# Fitting a helical minibinder to an aromatic patch on a lipocalin

This site, on a lipocalin family protein from Acidobacteriota, presents aromatic and aliphatic side chains alongside charged ones. A binder has to shield the greasy surface from water while leaving nearby charges either solvated or paired. All effects on binding described here are estimated from computed structures, and none has been tested experimentally.

Target sequence: MKMKNLLMTFMCLIAAGTTFANTGSTLKSGDDGKVKAVDSVDLKRYAGKWYEIARYPNRFQKKCAGNVTATYSLKDNGRINVLNECIKQNGEKMDAEGEAKIVDKRSNSKLKVRFAPGWLSWLPFVWGDYWILDLDEDYRYAVIGDPSRDYLWILSRDPKLDDAAYDGILARVKEMGFEPGRLVKTPQDQNRK

Starting minibinder, 63 residues: MDWELAFAVYDAFKDMPEEEFEEGVKKYQDPETLEKVFEEVLKEHPDADGKEMYELVIKKLDQ

This is the structural model for those sequences.
Amino acid sequence: MKMKNLLMTFMCLIAAGTTFANTGSTLKSGDDGKVKAVDSVDLKRYAGKWYEIARYPNRFQKKCAGNVTATYSLKDNGRINVLNECIKQNGEKMDAEGEAKIVDKRSNSKLKVRFAPGWLSWLPFVWGDYWILDLDEDYRYAVIGDPSRDYLWILSRDPKLDDAAYDGILARVKEMGFEPGRLVKTPQDQNRK
Amino acid sequence: MDWELAFAVYDAFKDMPEEEFEEGVKKYQDPETLEKVFEEVLKEHPDADGKEMYELVIKKLDQ
């Protein structure tokens, strides 16, 4: 009885032993995929219009069919005006105006953004984390996410981003623990007309 | 902080006058309680938006 069970267990463990070892070894690594914002951003260079190249789907943009842009304007009080625009499926324009504040003035790469009315700004949970995770040396593209990895946006100065730059972004956000497969490409009507 | 709550609050109040909010929610000036109520309403009513979200939140705060 014991020798037969031991022999069967040994044979099964050799064939399925990676399963038990994998089960016992499937505990998460402690250091994988920390979300890190870039070390420094020049907000004057960062200001202006950005085209959305791709995003994680989210409640805020549910009705946006394409032509998604975000425009950032520096204010005299050190805050940033945020204007998000898109086109709905029926062709009508939508917009949302908000405000950003800098959380880390040493880097300027961690901000909080509010779209709810200003009289609600006292509520901490109306402010979303806006972390600049990746930024082109010439400010041609930017990658924004939050530390929970539930939100991700890829922005570009041009409505098209070349495939090599895009693929590089995907690899780098994957190293931070984001899931590039969740990204949805944003239609941009490329008529500069 | 989760953008889901921030977006839900935006949806609830983007067209609401401040004075209407102050009458309904002013007595509950505890941000943590408000946050929990919004989370519960979102979980129970994931498709609620605009005035419906506000009304559901007020109903929970009054109980």
């Amino acid at each position: 009885m014991k020798m037969k069970n031991l022999l069967m267990t040994f044979m099964c463990l050799i064939a399925a032993g990676t399963t038990f070892a994998n089960t016992g070894s499937t505990l998460k690594s402690g250091d994988d995929g920390k979300v890190k914002a870039v070390d420094s951003v020049d907000l004057k260079r960062y200001a202006g219009k950005w085209y959305e190249i791709a995003r994680y789907p989210n409640r805020f943009q549910k009705k946006c069919a394409g032509n998604v842009t975000a425009t950032y304007s520096l204010k005299d009080n050190g805050r940033i005006n945020v204007l998000n625009e898109c086109i709905k499926q029926n062709g009508e324009k939508m917009d949302a105006e908000g405000e950003a504040k800098i959380v880390d003035k040493r880097s300027n790469s961690k901000l909080k953004v509010r779209f709810a009315p200003g009289w609600l700004s006292w509520l901490p949970f109306v402010w979303g984390d806006y972390w600049i995770l990746d930024l082109d040396e010439d400010y041609r593209y930017a990658v924004i996410g939050d530390p929970s990895r539930d939100y991700l946006w890829i922005l570009s100065r041009d409505p098209k981003l070349d495939d090599a730059a895009y693929d590089g972004i995907l690899a780098r956000v994957k190293e931070m623990g984001f899931e590039p497969g969740r990204l949805v490409k944003t239609p941009q009507d490329q008529n500069r007309k | 902080m989760d953008w889901e709550l921030a977006f839900a609050v935006y949806d609830a109040f983007k067209d609401m006058p401040e004075e209407e909010f102050e009458e309904g929610v002013k007595k509950y000036q505890d941000p943590e309680t408000l946050e929990k109520v919004f989370e519960e309403v979102l979980k129970e009513h994931p498709d609620a938006d605009g005035k419906e979200m506000y009304e559901l939140v007020i109903k929970k705060l009054d109980q």

The binder's first helix runs along target F60, F115, F125, V126 and Y151. Its second helix meets target W119 and L120, and its third meets target W122, L123 and F125. Every edit is in the binder, and each round starts from the incumbent, the best design so far.

## Round 1: L5E, F13V and M16S

Binder L5 rests on target F125, F13 lies against target P117 and L120, and M16 grazes target W119. Predicted binding is greatly reduced, and the edits are dropped. The variant has no reliable placement, so its contacts are unknown. A carboxylate facing a phenyl ring is one plausible cost, and valine may be too short at position 13.

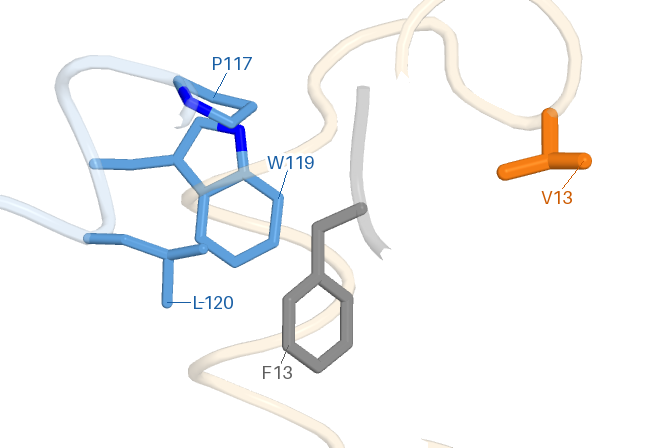
F13V overlaid on the incumbent's pose near target P117, W119 and L120, with the old side chain gray, the new one orange and target residues blue. Here and below, any dashes link polar atoms that lie close in one sampled model; the text follows the consensus of the predictions, so the two can differ.

## Round 2: V9D and E18M

Binder V9 sits against target F125 and V126, while E18 lies along target W119. This variant is a far poorer predicted binder, with no convincing bound arrangement. Aspartate is the likelier culprit, since burying a charge among nonpolar groups strips away its water without compensation.

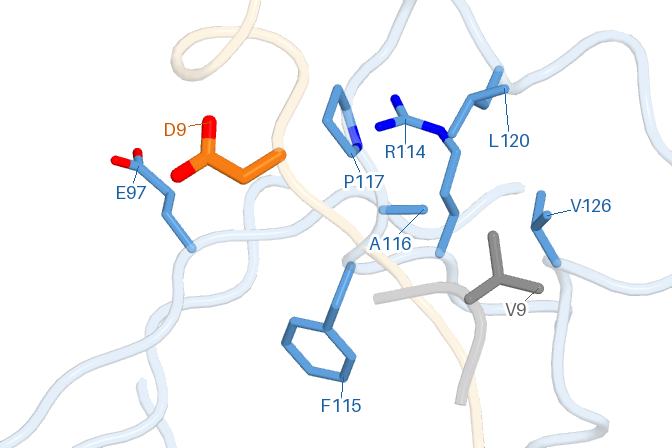
V9D overlaid on the incumbent's pose near target F115, L120 and V126.

## Round 3: E4N, L5Y and P31V

Binder E4 forms a salt bridge with target R59 and hydrogen bonds to target Y151. L5 contacts target F125, and P31 contacts target W122 and L123. The combination is expected to hurt badly.

N4 retains only the backbone hydrogen bond, Y5 hardly reaches target F125, and V31 now meets target L123, P124 and F125. Disturbed packing around that phenylalanine may contribute, but no edit can be singled out.

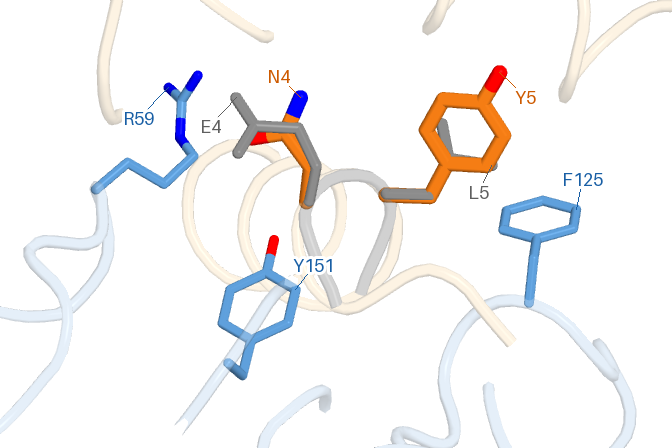
E4N and L5Y with target R59, F125 and Y151.

## Round 4: M1Y, E4V and D11W

Binder M1 touches target F125 and makes a backbone hydrogen bond to target D129. E4 engages target R59 and Y151, and D11 brushes the same arginine. Predicted binding is reduced.

Y1 lies on target P124 and F125 without the hydrogen bond, V4 makes only glancing contact, and W11 finds no lasting partner. Binder F7 also loses target Y151. The added aromatic surface apparently fails to repay these losses.

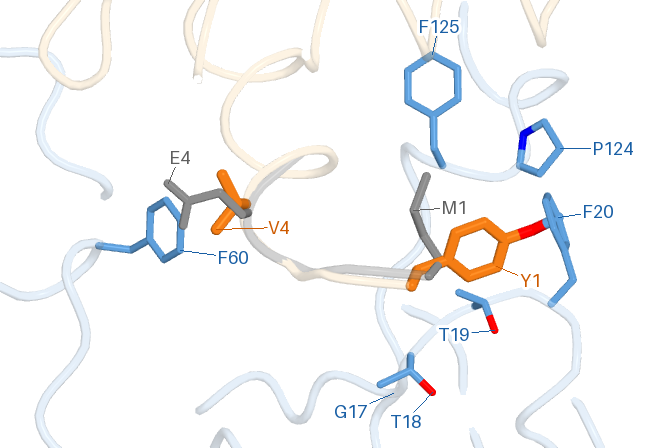
M1Y and E4V near target F60, P124 and F125, with the incumbent overlaid on the new pose.

## Round 5: A6I and F13I

Binder A6 tucks against target V126 and shares a main-chain hydrogen bond with target F125. F13 covers target P117 and L120. Predicted binding falls sharply, and the modeled placement is unreliable. With the backbones so close at position 6, a beta-branched side chain may lack room.

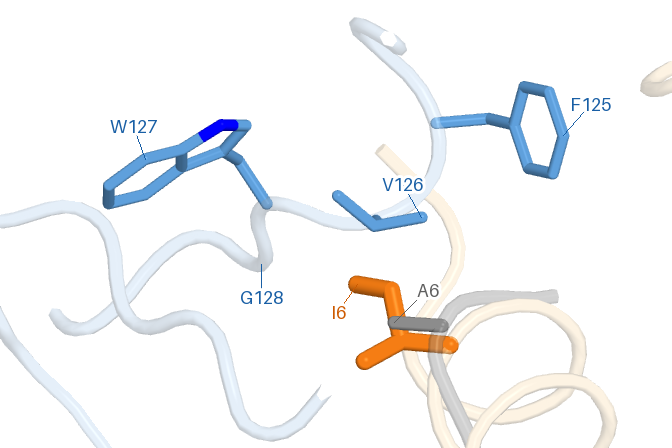
A6I beside target F125, V126, W127 and G128.

## Round 6: F7Y, L34H and L42V

Binder F7 nestles among target N58, R59, F60 and Y151. L34 meets target F125, and L42 skims target R59. The result is a much poorer predicted binder.

The binder shifts: Y7 keeps only target F60, and E4 loses a hydrogen bond to target Y151. H34 touches target L123 and F125, while V42 stays marginal. Either the new hydroxyl or the polar imidazole could be unsettling a nonpolar contact.

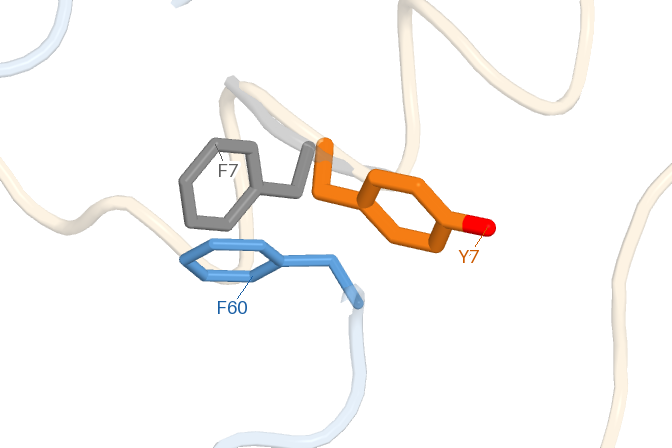
F7Y beside target F60, with the incumbent overlaid on the new pose.

## Round 7: M1S, D2L and E35D

Binder M1 and E35 both lean on target F125, M1 also bonds to target D129, and D2 lightly touches target Y151. These edits are expected to hurt severely. No dependable complex emerges, though shortening positions 1 and 35 might uncover the target's phenyl ring.

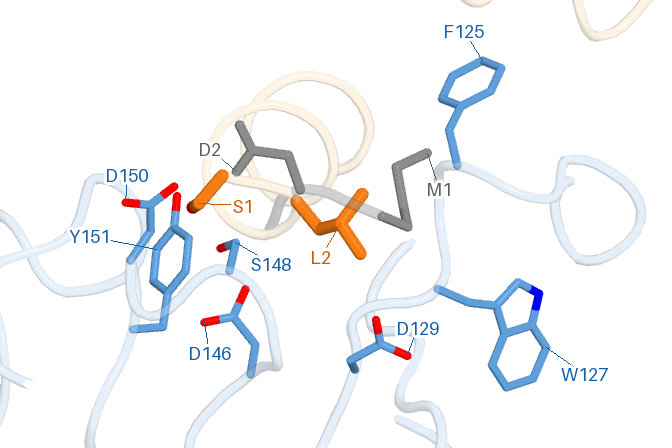
M1S and D2L overlaid on the incumbent's pose near target F125, D129 and Y151.

## Round 8: E4K, A6P and D49E

Binder E4 pairs with target R59 and bonds to target Y151, A6 adjoins target F125 and V126, and D49 has no consistent partner. Predicted binding is improved, and all three edits enter the incumbent.

P6 gives up the main-chain hydrogen bond but fits along target F125, V126, W127 and G128. Proline is often tolerated in a helix's first turn, and its compact ring may suit this close approach. K4 loses the salt bridge but keeps its backbone bond to target Y151, while E49 pairs with target K62. Binder M1 also gains a main-chain bond to target D129, and D2 settles against target Y151. Any of these changes could contribute.

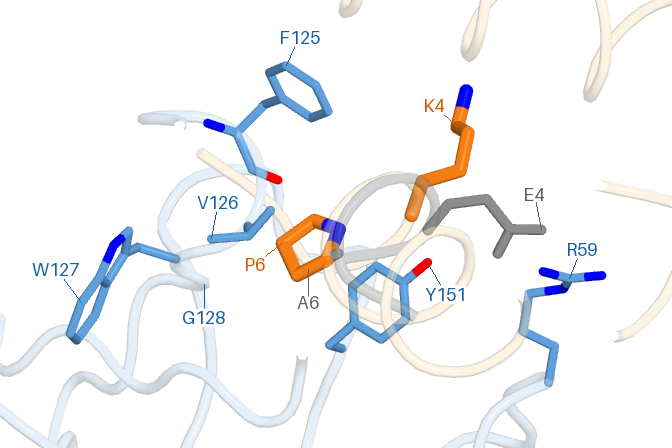
A6P and E4K with target R59, F125, V126, W127, G128 and Y151.

## Round 9: D2P and D11N

Binder D2 now touches target Y151, close to the like charges of target D146 and D150. D11 grazes target R59. The variant is a poorer predicted binder.

P2 only skims target D129, D146 and S148, and N11 only skims target L6 and F60. Losing the tyrosine contact may outweigh any relief from charge repulsion.

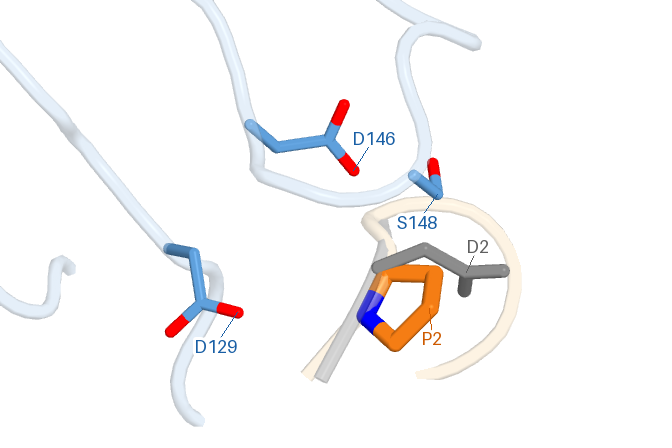
D2P near target D129, D146 and S148, with the incumbent overlaid on the new pose.

## Round 10: F7A, A8K and V25I

Binder F7 contacts target N58, R59, F60, Y151 and W153. A8 just reaches target R59, and V25 has no stable contact. Predicted binding is strongly reduced.

A7 retains only target R59 and F60. K8 gains target R59, and I25 and L34 gain target W122, but D2 loses target Y151 and P6 loses target F125. Contacts added elsewhere probably cannot make up for removing a well-enclosed ring.

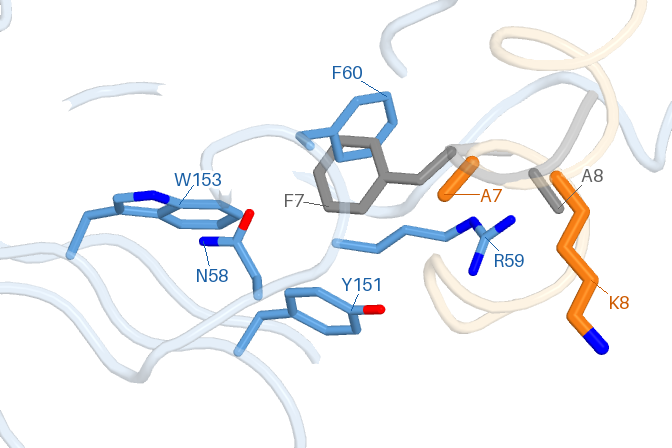
F7A and A8K with target N58, R59, F60, Y151 and W153.

## Round 11: P6M, F13Y and E18Y

Binder P6 follows target F125 through G128, F13 meets target P117 and L120, and E18 rests on target W119. Together the edits are expected to hurt considerably.

M6 reaches target R114 and F115 and restores the main-chain bond to target F125, but leaves target W127 and G128. Y13 loses target L120, while Y18 adds a hydrogen bond to target W119. Binder M1, D2 and Y10 also lose contacts, suggesting that the larger residues disturb the first helix's seating.

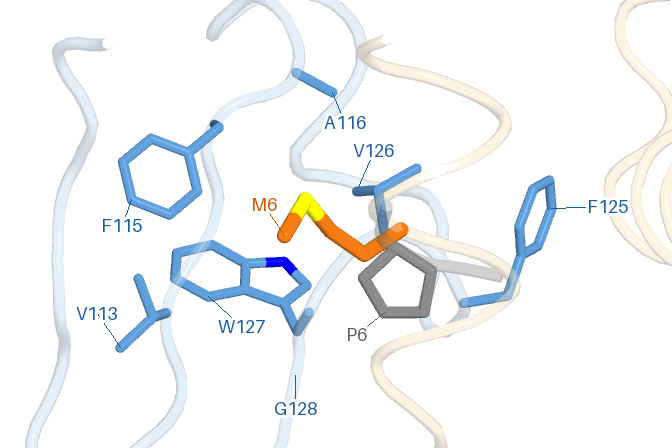
P6M with target F115, F125, V126, W127 and G128.

## Round 12: P6F and F21V

Binder P6 hugs the target stretch around V126, and F21 lies against target W119. Predicted binding drops steeply, leaving no trustworthy pose. Crowding at position 6 and a gap at position 21 are both reasonable explanations.

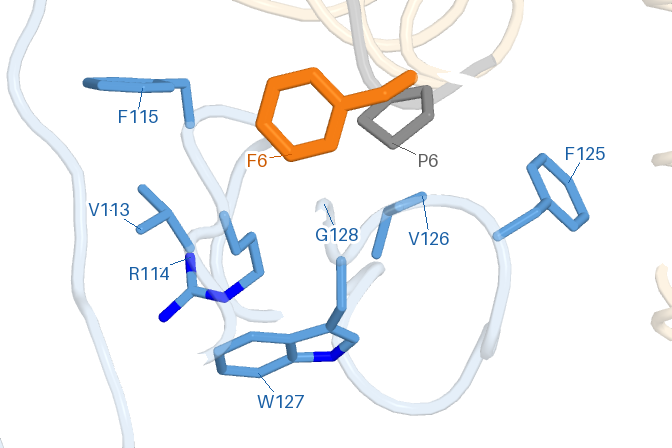
P6F among target V113, F115, F125 and V126.

## Round 13: P6L, M16H and E49A

Binder P6 lines target F125 through G128, M16 brushes target W119, and E49 pairs with target K62. This is a far poorer predicted binder, and its position on the target is uncertain. Leucine may overfill position 6, consistent with the other bulky replacements, although removing the salt bridge could also matter.

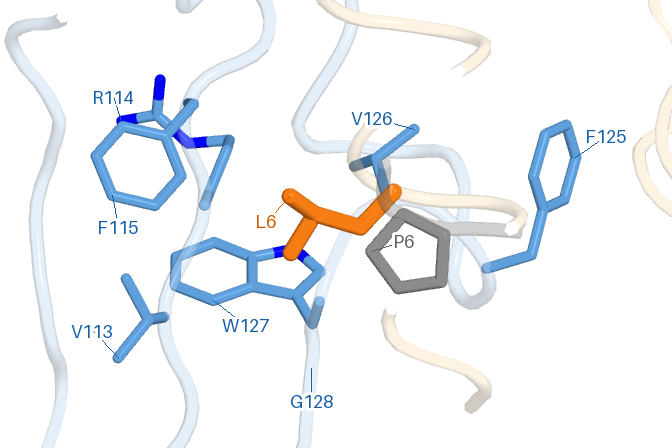
P6L near target F115, V126, W127 and G128.

## Round 14: F13L and Q29K

Binder F13 sits on target P117 and L120, while Q29, in a loop, makes no persistent contact. Predicted binding is greatly improved, and both edits are carried forward.

L13 keeps only target L120, and K29 lightly touches target W122. These contacts do not explain so large a gain. Leucine favors helices and may fit more comfortably than an aromatic or beta-branched residue, but its effect cannot be separated from the lysine's.

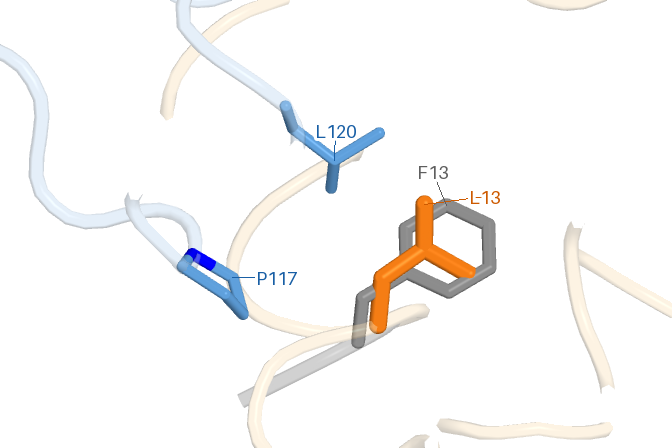
F13L beside target P117 and L120.

## Round 15: L5S, E18Q and L42M

Binder L5 covers target F125, E18 flanks target W119, and L42 scarcely reaches target R59. The set is expected to hurt greatly, and the binder cannot be placed with confidence. Serine is the most drastic change chemically and probably leaves the phenylalanine less covered.

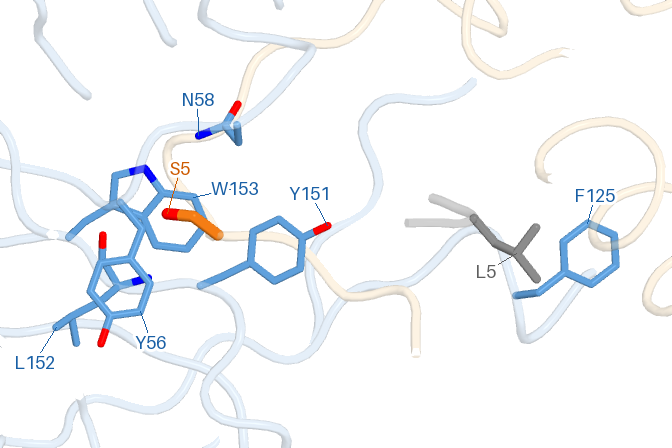
L5S overlaid on the incumbent's pose, with target N58, F125, Y151 and W153.

## Round 16: Y10F, E18D and F21I

Binder Y10 lies against target F115 and A116. E18 and F21 share target W119, and F21 also reaches target L120. Predicted binding is much reduced, with no credible docking arrangement. Each edit looks conservative, but all trim a contacting side chain, and the losses may add up.

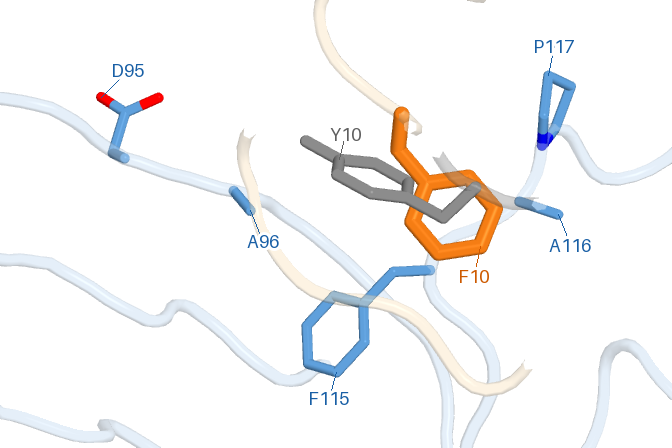
Y10F with target D95, A96, F115, A116 and P117.

## Round 17: A8E, E18D and F38Y

Binder A8 grazes target F60, E18 contacts target W119, and F38 presses on target F125. The variant is a much poorer predicted binder whose contacts cannot be read reliably. Aspartate may offer the tryptophan too little aliphatic surface, or the hydroxyl at position 38 may be poorly accommodated.

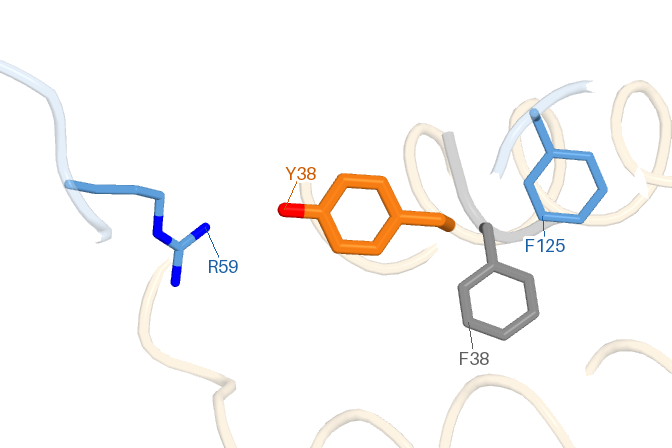
F38Y overlaid on the incumbent's pose near target R59 and F125.

## Round 18: L5E, Y10F and K29I

Binder L5 meets target F125, Y10 meets target F115 and A116, and K29 skims target W122. Predicted binding is heavily reduced, and no reliable complex results. L5E and Y10F have each appeared in an unfavorable set before, so both are suspects, but neither is tested alone.

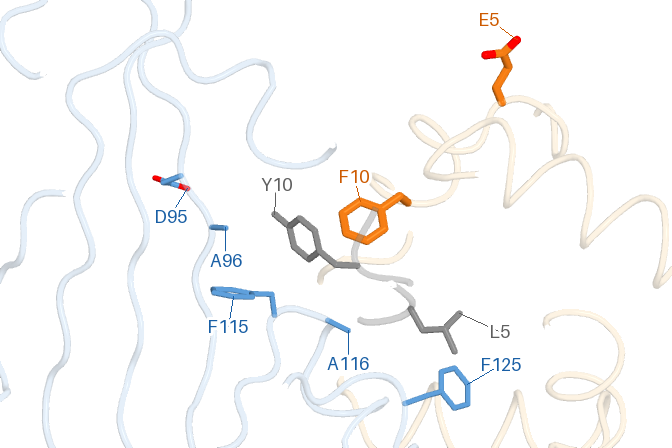
Y10F and L5E overlaid on the incumbent's pose near target F115, A116 and F125.

## The final design: E4K, A6P, F13L, Q29K and D49E

The overall best is the round 14 design, which includes the round 8 edits and is a far better predicted binder than the start.

Final sequence: MDWKLPFAVYDALKDMPEEEFEEGVKKYKDPETLEKVFEEVLKEHPDAEGKEMYELVIKKLDQ

Its interface is modeled with confidence. Binder K4 now forms a salt bridge with target D150, whereas the pairing of E49 with target K62 is no longer among the steady contacts.

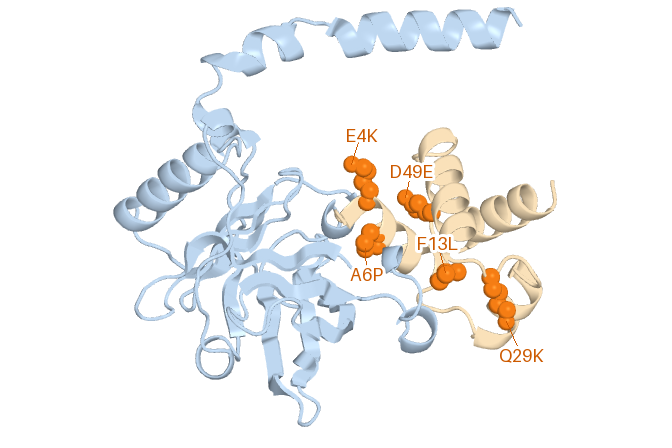
The final complex, with the target pale blue, the binder pale orange and side chains that differ from the start as orange spheres.

## What this target wants from a binder

The predictions favor a closely seated first helix with a largely nonpolar face. Binder W3, never edited, contacts target V113, F115, Y151 and W153 and hydrogen bonds to the backbone of target D129. The favored helix also has compact proline at position 6, phenylalanine at 7, small nonpolar valine at 9, tyrosine at 10 and leucine at 13 against target L120.

The models also favor surrounding target F125 with binder M1, L5, P6, V9, L34, E35 and F38, and flanking target W119 with binder E18 and F21. At the polar edge, lysine at position 4 complements target D150, and the original salt bridge to target R59 appears dispensable.

The predictions argue against bulky residues at position 6, acidic or small polar residues facing target F125 and V126, removing the ring at 7, and shortening the side chains beside target W119. Even swaps between phenylalanine and tyrosine occur only in poorer predicted binders. Because every round combines edits, these preferences for individual positions remain inferences.